# Substitutions in an antibody Fv modelled against ribosomal protein bL21

Target, bacterial large ribosomal subunit protein bL21: MYAVVETGGKQYRVAPGQKVRVDRLEGELGSEVTLDHVLVVVDDNHNLTAGNPTVAGAVVSARIVEQHRERKVLVFKYAKRKRRRVKTGSRHYYTTLHIGEIRN

Starting Fv: VH: EVKLHQSGAELVNPGASVKISCKAPGYNIEKQMIEWVKQRPGHGLEWIGEILSLIGFINYNEKFKDKATFTADTSSNTAYMQLSSLTSDDSAVYYCAKDLDDYWGQGTTVTVSS VL: DIELTQSPSSMYASLGERVTITCKASQDINSYLNWFQQKPGKSPKTLIYHADKLDDGVPSRFSGSGSGQDYSLIISSLEFEDMGIYYCLQYFILPNTFGGGTKLELK

Co-folded model of the target and the binder:
Amino acid sequence: MYAVVETGGKQYRVAPGQKVRVDRLEGELGSEVTLDHVLVVVDDNHNLTAGNPTVAGAVVSARIVEQHRERKVLVFKYAKRKRRRVKTGSRHYYTTLHIGEIRN
Amino acid sequence: EVKLHQSGAELVNPGASVKISCKAPGYNIEKQMIEWVKQRPGHGLEWIGEILSLIGFINYNEKFKDKATFTADTSSNTAYMQLSSLTSDDSAVYYCAKDLDDYWGQGTTVTVSS
Amino acid sequence: DIELTQSPSSMYASLGERVTITCKASQDINSYLNWFQQKPGKSPKTLIYHADKLDDGVPSRFSGSGSGQDYSLIISSLEFEDMGIYYCLQYFILPNTFGGGTKLELK
Repeated sequence: MYAVVETGGKQYRVAPGQKVRVDRLEGELGSEVTLDHVLVVVDDNHNLTAGNPTVAGAVVSARIVEQHRERKVLVFKYAKRKRRRVKTGSRHYYTTLHIGEIRN
Repeated sequence: EVKLHQSGAELVNPGASVKISCKAPGYNIEKQMIEWVKQRPGHGLEWIGEILSLIGFINYNEKFKDKATFTADTSSNTAYMQLSSLTSDDSAVYYCAKDLDDYWGQGTTVTVSS
Repeated sequence: DIELTQSPSSMYASLGERVTITCKASQDINSYLNWFQQKPGKSPKTLIYHADKLDDGVPSRFSGSGSGQDYSLIISSLEFEDMGIYYCLQYFILPNTFGGGTKLELK
């Protein structure tokens, strides 16, 4: 059984027990989240249920196991003065989810 | 059982592109998770990626993201994979498959001339 | 990427023999593993999905077992048409990956 979920405007294929990196979600490490924008569920018998746009009543449980931000090394022209006032957020923030059950 | 039907063998020049088709007679291709797989002698089977065109879901193996492009045409009920900037390493048999746990196409041999 | 190690890489077996082919994953894949058969010049054919579920139209002499990192394909009594190459596939952790194959030849 797997599902396609949408979060943060991106789609992810998820299955129970996976660790999936998504764009940052709010929450502390170890907290539970519910992914309720389920676009498709495919069961163990190859039956596909597609939503319009979501599958009514379908949810995916998950737990936050990592909250992290990737950074580029900030390069200042510090020899004389600052050229860049604020390091640009050119990297995006990630949340790693441990996928629990898919309820349809 | 429904079989996926692929386009015929291709002989192409280095640097060119090729477009492989995949049809599923009797099924709506847009409601199928279509998988693409590469097979070379001595290199086994490699997963290229997948498309579920009903919802616009596409997932590429990072290894192939600059090589392969998936599309589908609902009016012709056909899925496509385009391979670009062909080299001799792209000479292989390419398969489409439904869900990787169901039906496979017959394969399309691509030969890149040297 | 998840490595799938198939054993043996090739083997000879006699008609009626029980054959066991193994697939070991480099990490837990939670039974998200399929088995395929490929005969010379043909496309792969699904035998087993989700570790132990027999695909429609596949003879009952085929079975799958395993969990975690260790999986097996079993042919209870080898028949002539069972010659070919057998592959495992994991679809738990992207990218999906295949085992290197096991060639089964008649003795």

The site lay mostly on strands of the target. It comprised a hydrophobic patch (Val4, Leu39, Val40, Leu48, Ala50), nearby Tyr2 and His46, and the stretch from Gln11 to Lys19, which includes Arg13 and a loop at Ala15 and Pro16. Binder residues are marked HC (heavy chain) or LC (light chain) and numbered sequentially along each chain; unmarked residues are the target's. All structures and effects on binding were computed, and none was measured.

## Aromatic residues of the binding loops

The variant HC F57K replaced a CDR-H2 ring that lay against Val4, Gln11, Tyr12 and Arg13. The predicted effect was strongly negative. No reliable complex emerged, probably because lysine lacks the ring's broad face and brings positive charge near Arg13.

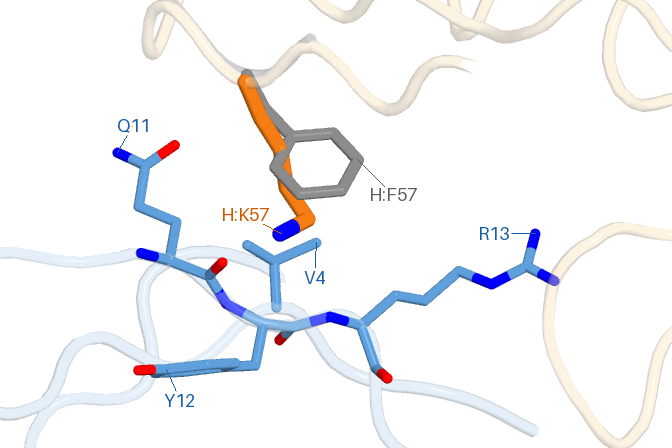
HC F57K laid onto the earlier pose near Val4, Gln11, Tyr12 and Arg13, with the old side chain gray, the new one orange and target residues blue. Here and below, any dashes link polar atoms that lie close in one sampled model; the text follows the consensus of the predictions, so the two can differ.

LC Y32E altered a CDR-L1 tyrosine that rested on Ala15. This variant was expected to be a weaker binder, and its placement was uncertain. A carboxylate is plausibly a poor cover for this small nonpolar surface.

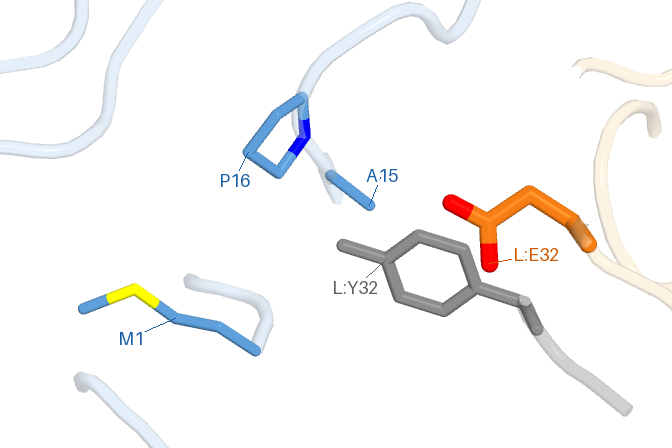
LC Y32E with target Met1, Ala15 and Pro16.

In CDR-L3, LC Y91T changed a residue whose backbone hydrogen-bonded to Arg13. It was predicted to strengthen binding and became the running best. The backbone of LC Thr91 bonded to Gln18 instead, while Arg13 lost its hydrogen bond with LC Asn96 and gained a salt bridge with HC Glu35. New hydrogen bonds also joined HC Asp99 to His46 and LC Asn30 to the Gly17 backbone. The smaller side chain may have let the interface settle differently around Arg13.

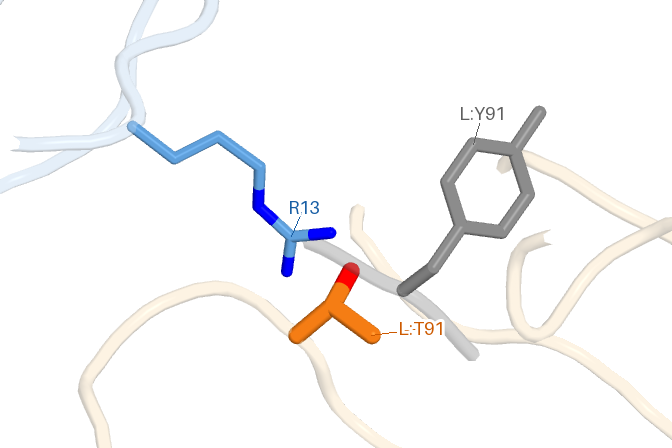
LC Y91T with target Arg13.

## Heavy-chain loops over the strands

With LC Y91T carried forward, HC L52I modified a leucine touching Val40 and Leu48. Predicted binding was essentially unchanged, and the running best stood. Isoleucine kept only the Leu48 contact, suggesting that a similar aliphatic side chain could serve without reaching Val40.

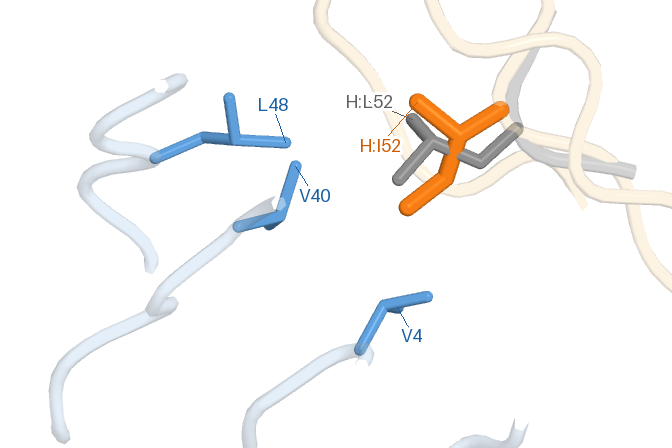
HC L52I with target Val4, Val40 and Leu48.

HC D99P removed a CDR-H3 aspartate that lay against Tyr2 and His46 and hydrogen-bonded to both. The predicted effect was negative. Proline made no persistent target contact, and LC Tyr32 lost contact with Pro16. Proline cannot supply those hydrogen bonds and may also have constrained the loop.

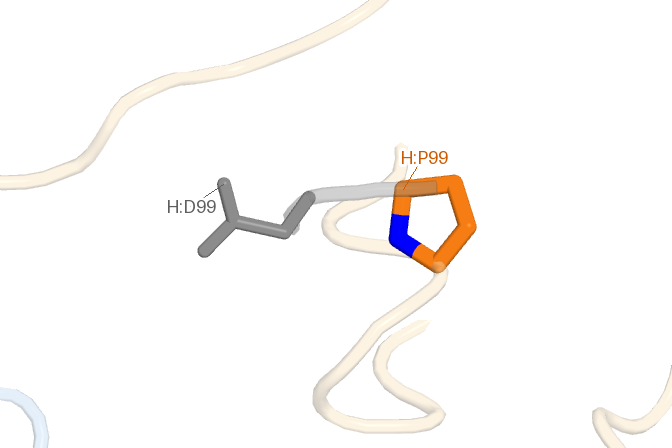
HC D99P, with the old binder laid onto the new pose and no target residue close enough to draw.

HC I55E affected an isoleucine nestled against Val4, Leu39 and Val40, with its backbone bonded to Gln11. A much weaker binder was expected. The complex could not be modelled with confidence, consistent with the cost of burying a charge among aliphatic side chains.

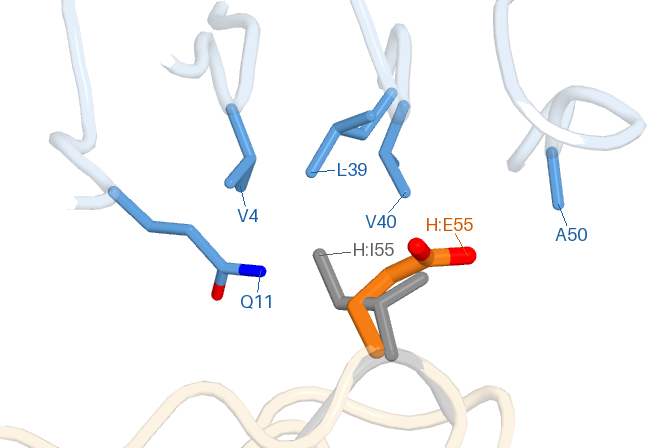
HC I55E with target Val4, Gln11, Leu39, Val40 and Ala50.

## Around Arg13, His46 and Tyr2

LC N96E introduced an acid where the asparagine no longer had a stable target contact. The predicted effect was neutral, so it was not retained. LC Glu96 formed a salt bridge with Arg13, and HC Leu100 gained contact with Tyr2 and Arg13. However, HC Glu35 lost its salt bridge and HC Asp99 its bonds to Tyr2 and His46, so gains and losses apparently cancelled.

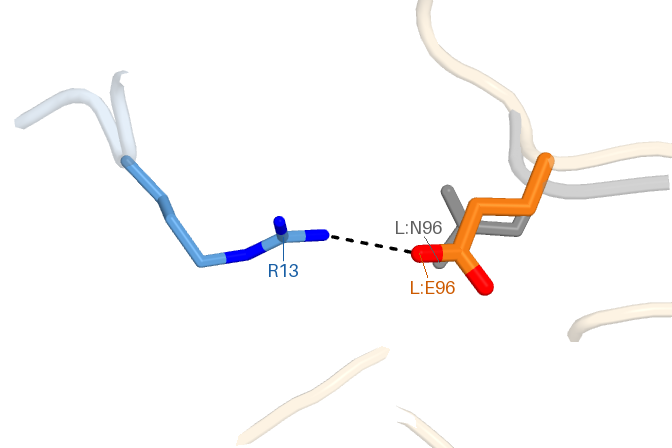
LC N96E with target Arg13.

HC D101K reversed the charge of a residue that only grazed His46. It left predicted binding about level and was not kept either. Lysine lay against His46, but the bond from HC Asp99 to His46 and the contact of LC Tyr32 with Pro16 disappeared. LC Asn30 switched its backbone partner from Gly17 to Pro16. This peripheral position seemed to tolerate either charge.

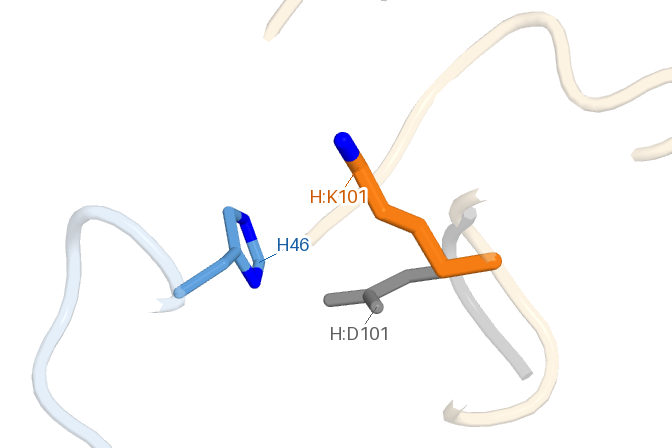
HC D101K near target His46, with the old binder laid onto the new pose.

In CDR-H1, HC M33W replaced a methionine in contact with Tyr2. This was predicted to weaken binding sharply. No dependable binding geometry was found; the rigid indole may have been too bulky for a space that flexible methionine could fit.

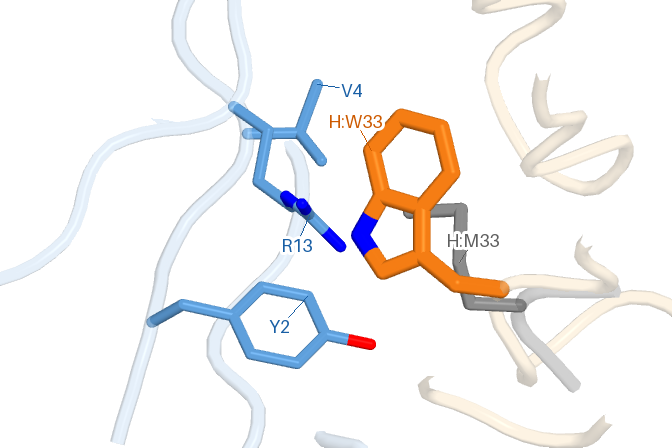
HC M33W laid onto the earlier pose near target Tyr2, Val4 and Arg13.

LC N96D placed a shorter acid at the position of the unengaged asparagine. The variant was expected to be a weaker binder. Like glutamate, aspartate formed a salt bridge with Arg13 while HC Glu35 lost its own, but here HC Leu100 gained nothing. Both results suggested that an acid at this position competed for an arginine that already had partners.

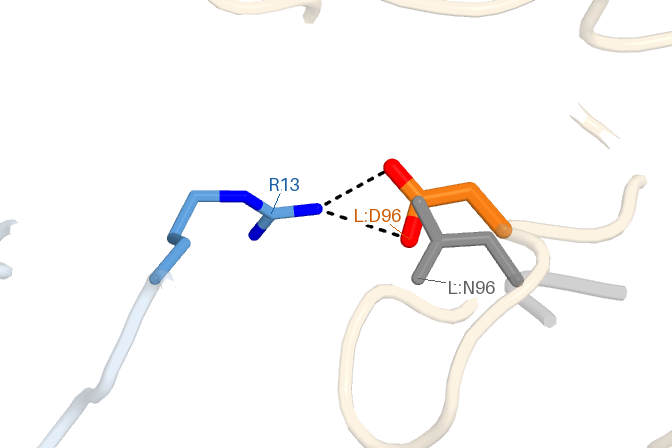
LC N96D with target Arg13.

## CDR-H2 and the hydrophobic patch

HC L52P exchanged the leucine over Val40 and Leu48 for proline. The predicted effect was large and negative. The Fv adopted a different pose, in which proline merely brushed Glu66. Lost hydrophobic reach and a distorted loop could both have contributed.

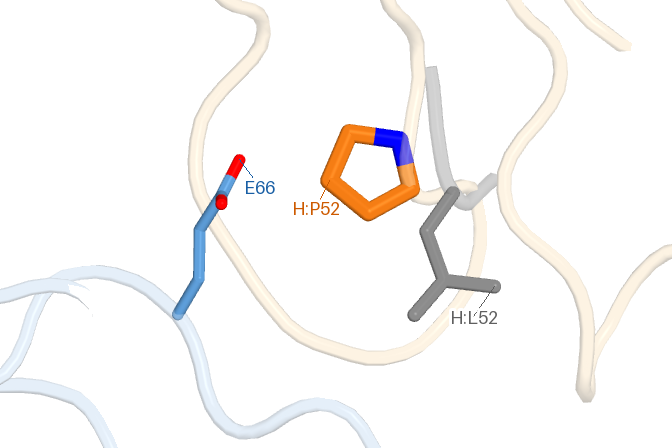
HC L52P near target Glu66, with the old binder laid onto the new pose.

HC F57I put an aliphatic side chain in place of the ring spanning Val4, Gln11, Tyr12 and Arg13. It was predicted to weaken binding greatly, and the model settled on no credible complex. Taken with the lysine result, this implied that hydrophobicity alone was insufficient and that the ring's size and flat shape mattered.

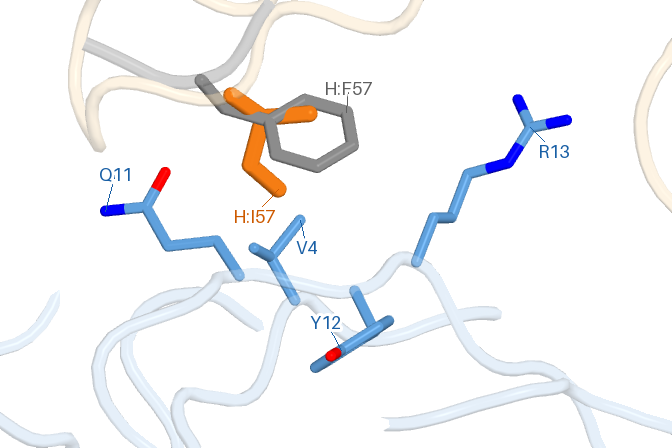
HC F57I laid onto the earlier pose near target Val4, Gln11, Tyr12 and Arg13.

## Contacts across CDR-H3, CDR-L3 and CDR-H2

HC D102Q changed an aspartate lying against His46. The predicted effect was positive, and the substitution joined LC Y91T in the running best. Glutamine maintained the contact, while HC Asp99 lost its hydrogen bond to His46. These contacts did not explain the gain, although a longer, neutral amide may sit more easily beside the histidine.

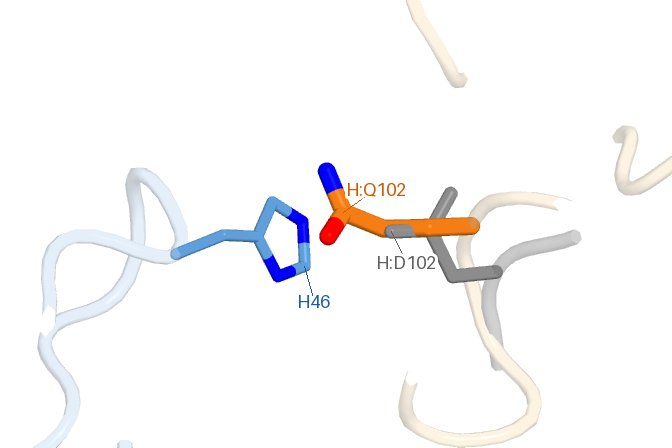
HC D102Q with target His46.

On that background, LC F92N replaced a phenylalanine that touched Gly17 and Gln18 and bonded to Gln18 through its backbone. This variant was expected to be a stronger binder and became the running best. Asparagine kept both interactions with Gln18 and gave up the Gly17 contact. A small amide may suit this polar surface better than a ring, though no added contact accounted for the change.

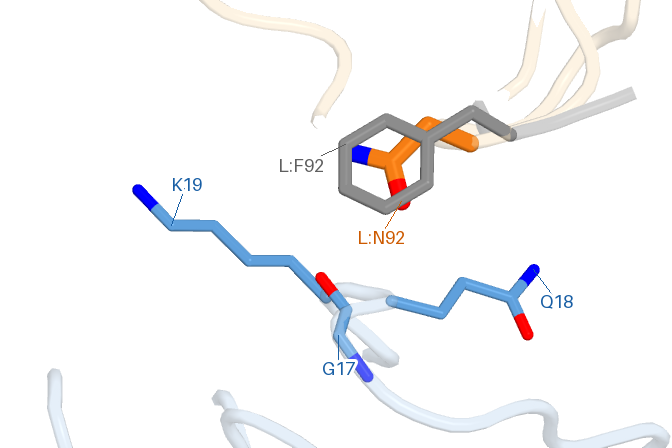
LC F92N with target Gly17, Gln18 and Lys19.

HC L52K brought a charge to the leucine position facing Val40 and Leu48. It was predicted to weaken binding and was set aside. Lysine left the patch to lie against Tyr2 and hydrogen-bond with it, while HC Asp99 lost its own bond to Tyr2. The variant thus appeared to sacrifice hydrophobic contact for a mere exchange of polar partners.

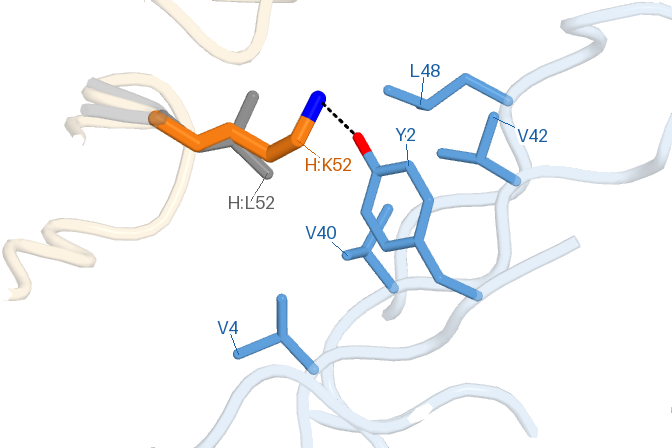
HC L52K with target Tyr2, Val4, Val40, Val42 and Leu48.

HC G56L added a side chain where glycine had only marginal contact with Gln11. Predicted binding hardly moved, and glycine was retained. Leucine was just as marginal, so its extra bulk probably found no target surface to cover.

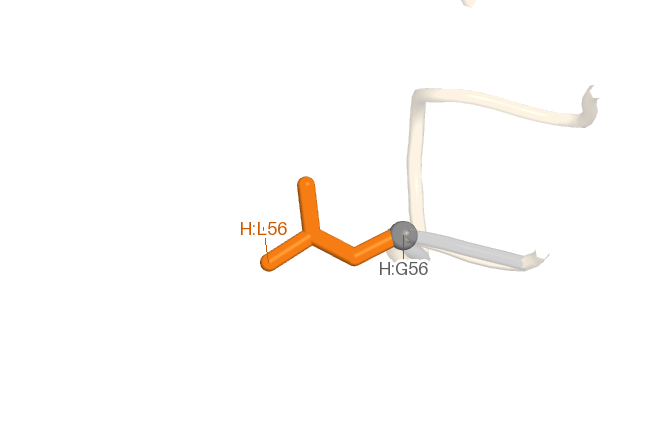
HC G56L, with no target residue close enough to draw.

## The resulting interface

The best design overall carried LC Y91T/F92N and HC D102Q: VH: EVKLHQSGAELVNPGASVKISCKAPGYNIEKQMIEWVKQRPGHGLEWIGEILSLIGFINYNEKFKDKATFTADTSSNTAYMQLSSLTSDDSAVYYCAKDLDQYWGQGTTVTVSS VL: DIELTQSPSSMYASLGERVTITCKASQDINSYLNWFQQKPGKSPKTLIYHADKLDDGVPSRFSGSGSGQDYSLIISSLEFEDMGIYYCLQTNILPNTFGGGTKLELK

It was expected to be a much stronger binder than the starting Fv, and its interface was modelled with confidence. Arg13 formed salt bridges with HC Glu35, Glu50 and Asp99. HC Gln102 now hydrogen-bonded to His46, and LC Tyr32 covered Ala15 to Gly17 while bonding to the Pro16 backbone.

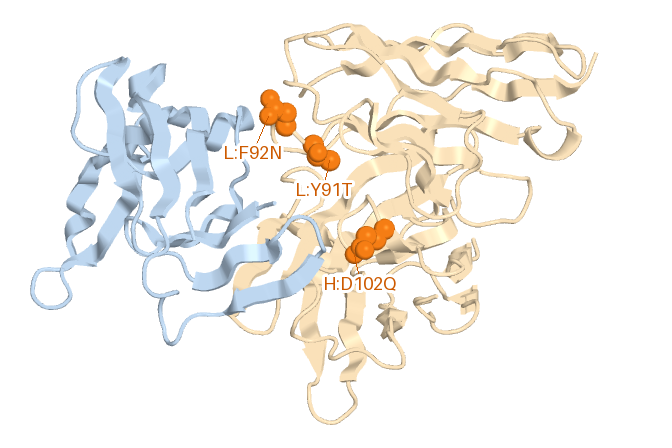
The final complex, with the target pale blue, the binder pale orange and side chains that differ from the start as orange spheres.

## What the target wants from a binder

The predictions favored a nonpolar CDR-H2 over the target's strands: an aromatic ring at HC 57, isoleucine at HC 55, and leucine or isoleucine at HC 52. Around Tyr2 and Arg13, they favored flexible methionine at HC 33 and aspartate at HC 99, with the glutamates at HC 35 and 50 also pairing with the arginine. Toward the edges, they favored tyrosine at LC 32 over the loop, threonine at LC 91, and neutral amides at LC 92 and HC 102, facing Gln18 and His46.

They argued against charge on the hydrophobic patch, an acid at LC 32, loss of the HC 57 ring, tryptophan at HC 33, and proline at HC 52 or 99. An extra acid at LC 96, lysine at HC 101 and leucine at HC 56 offered no predicted benefit.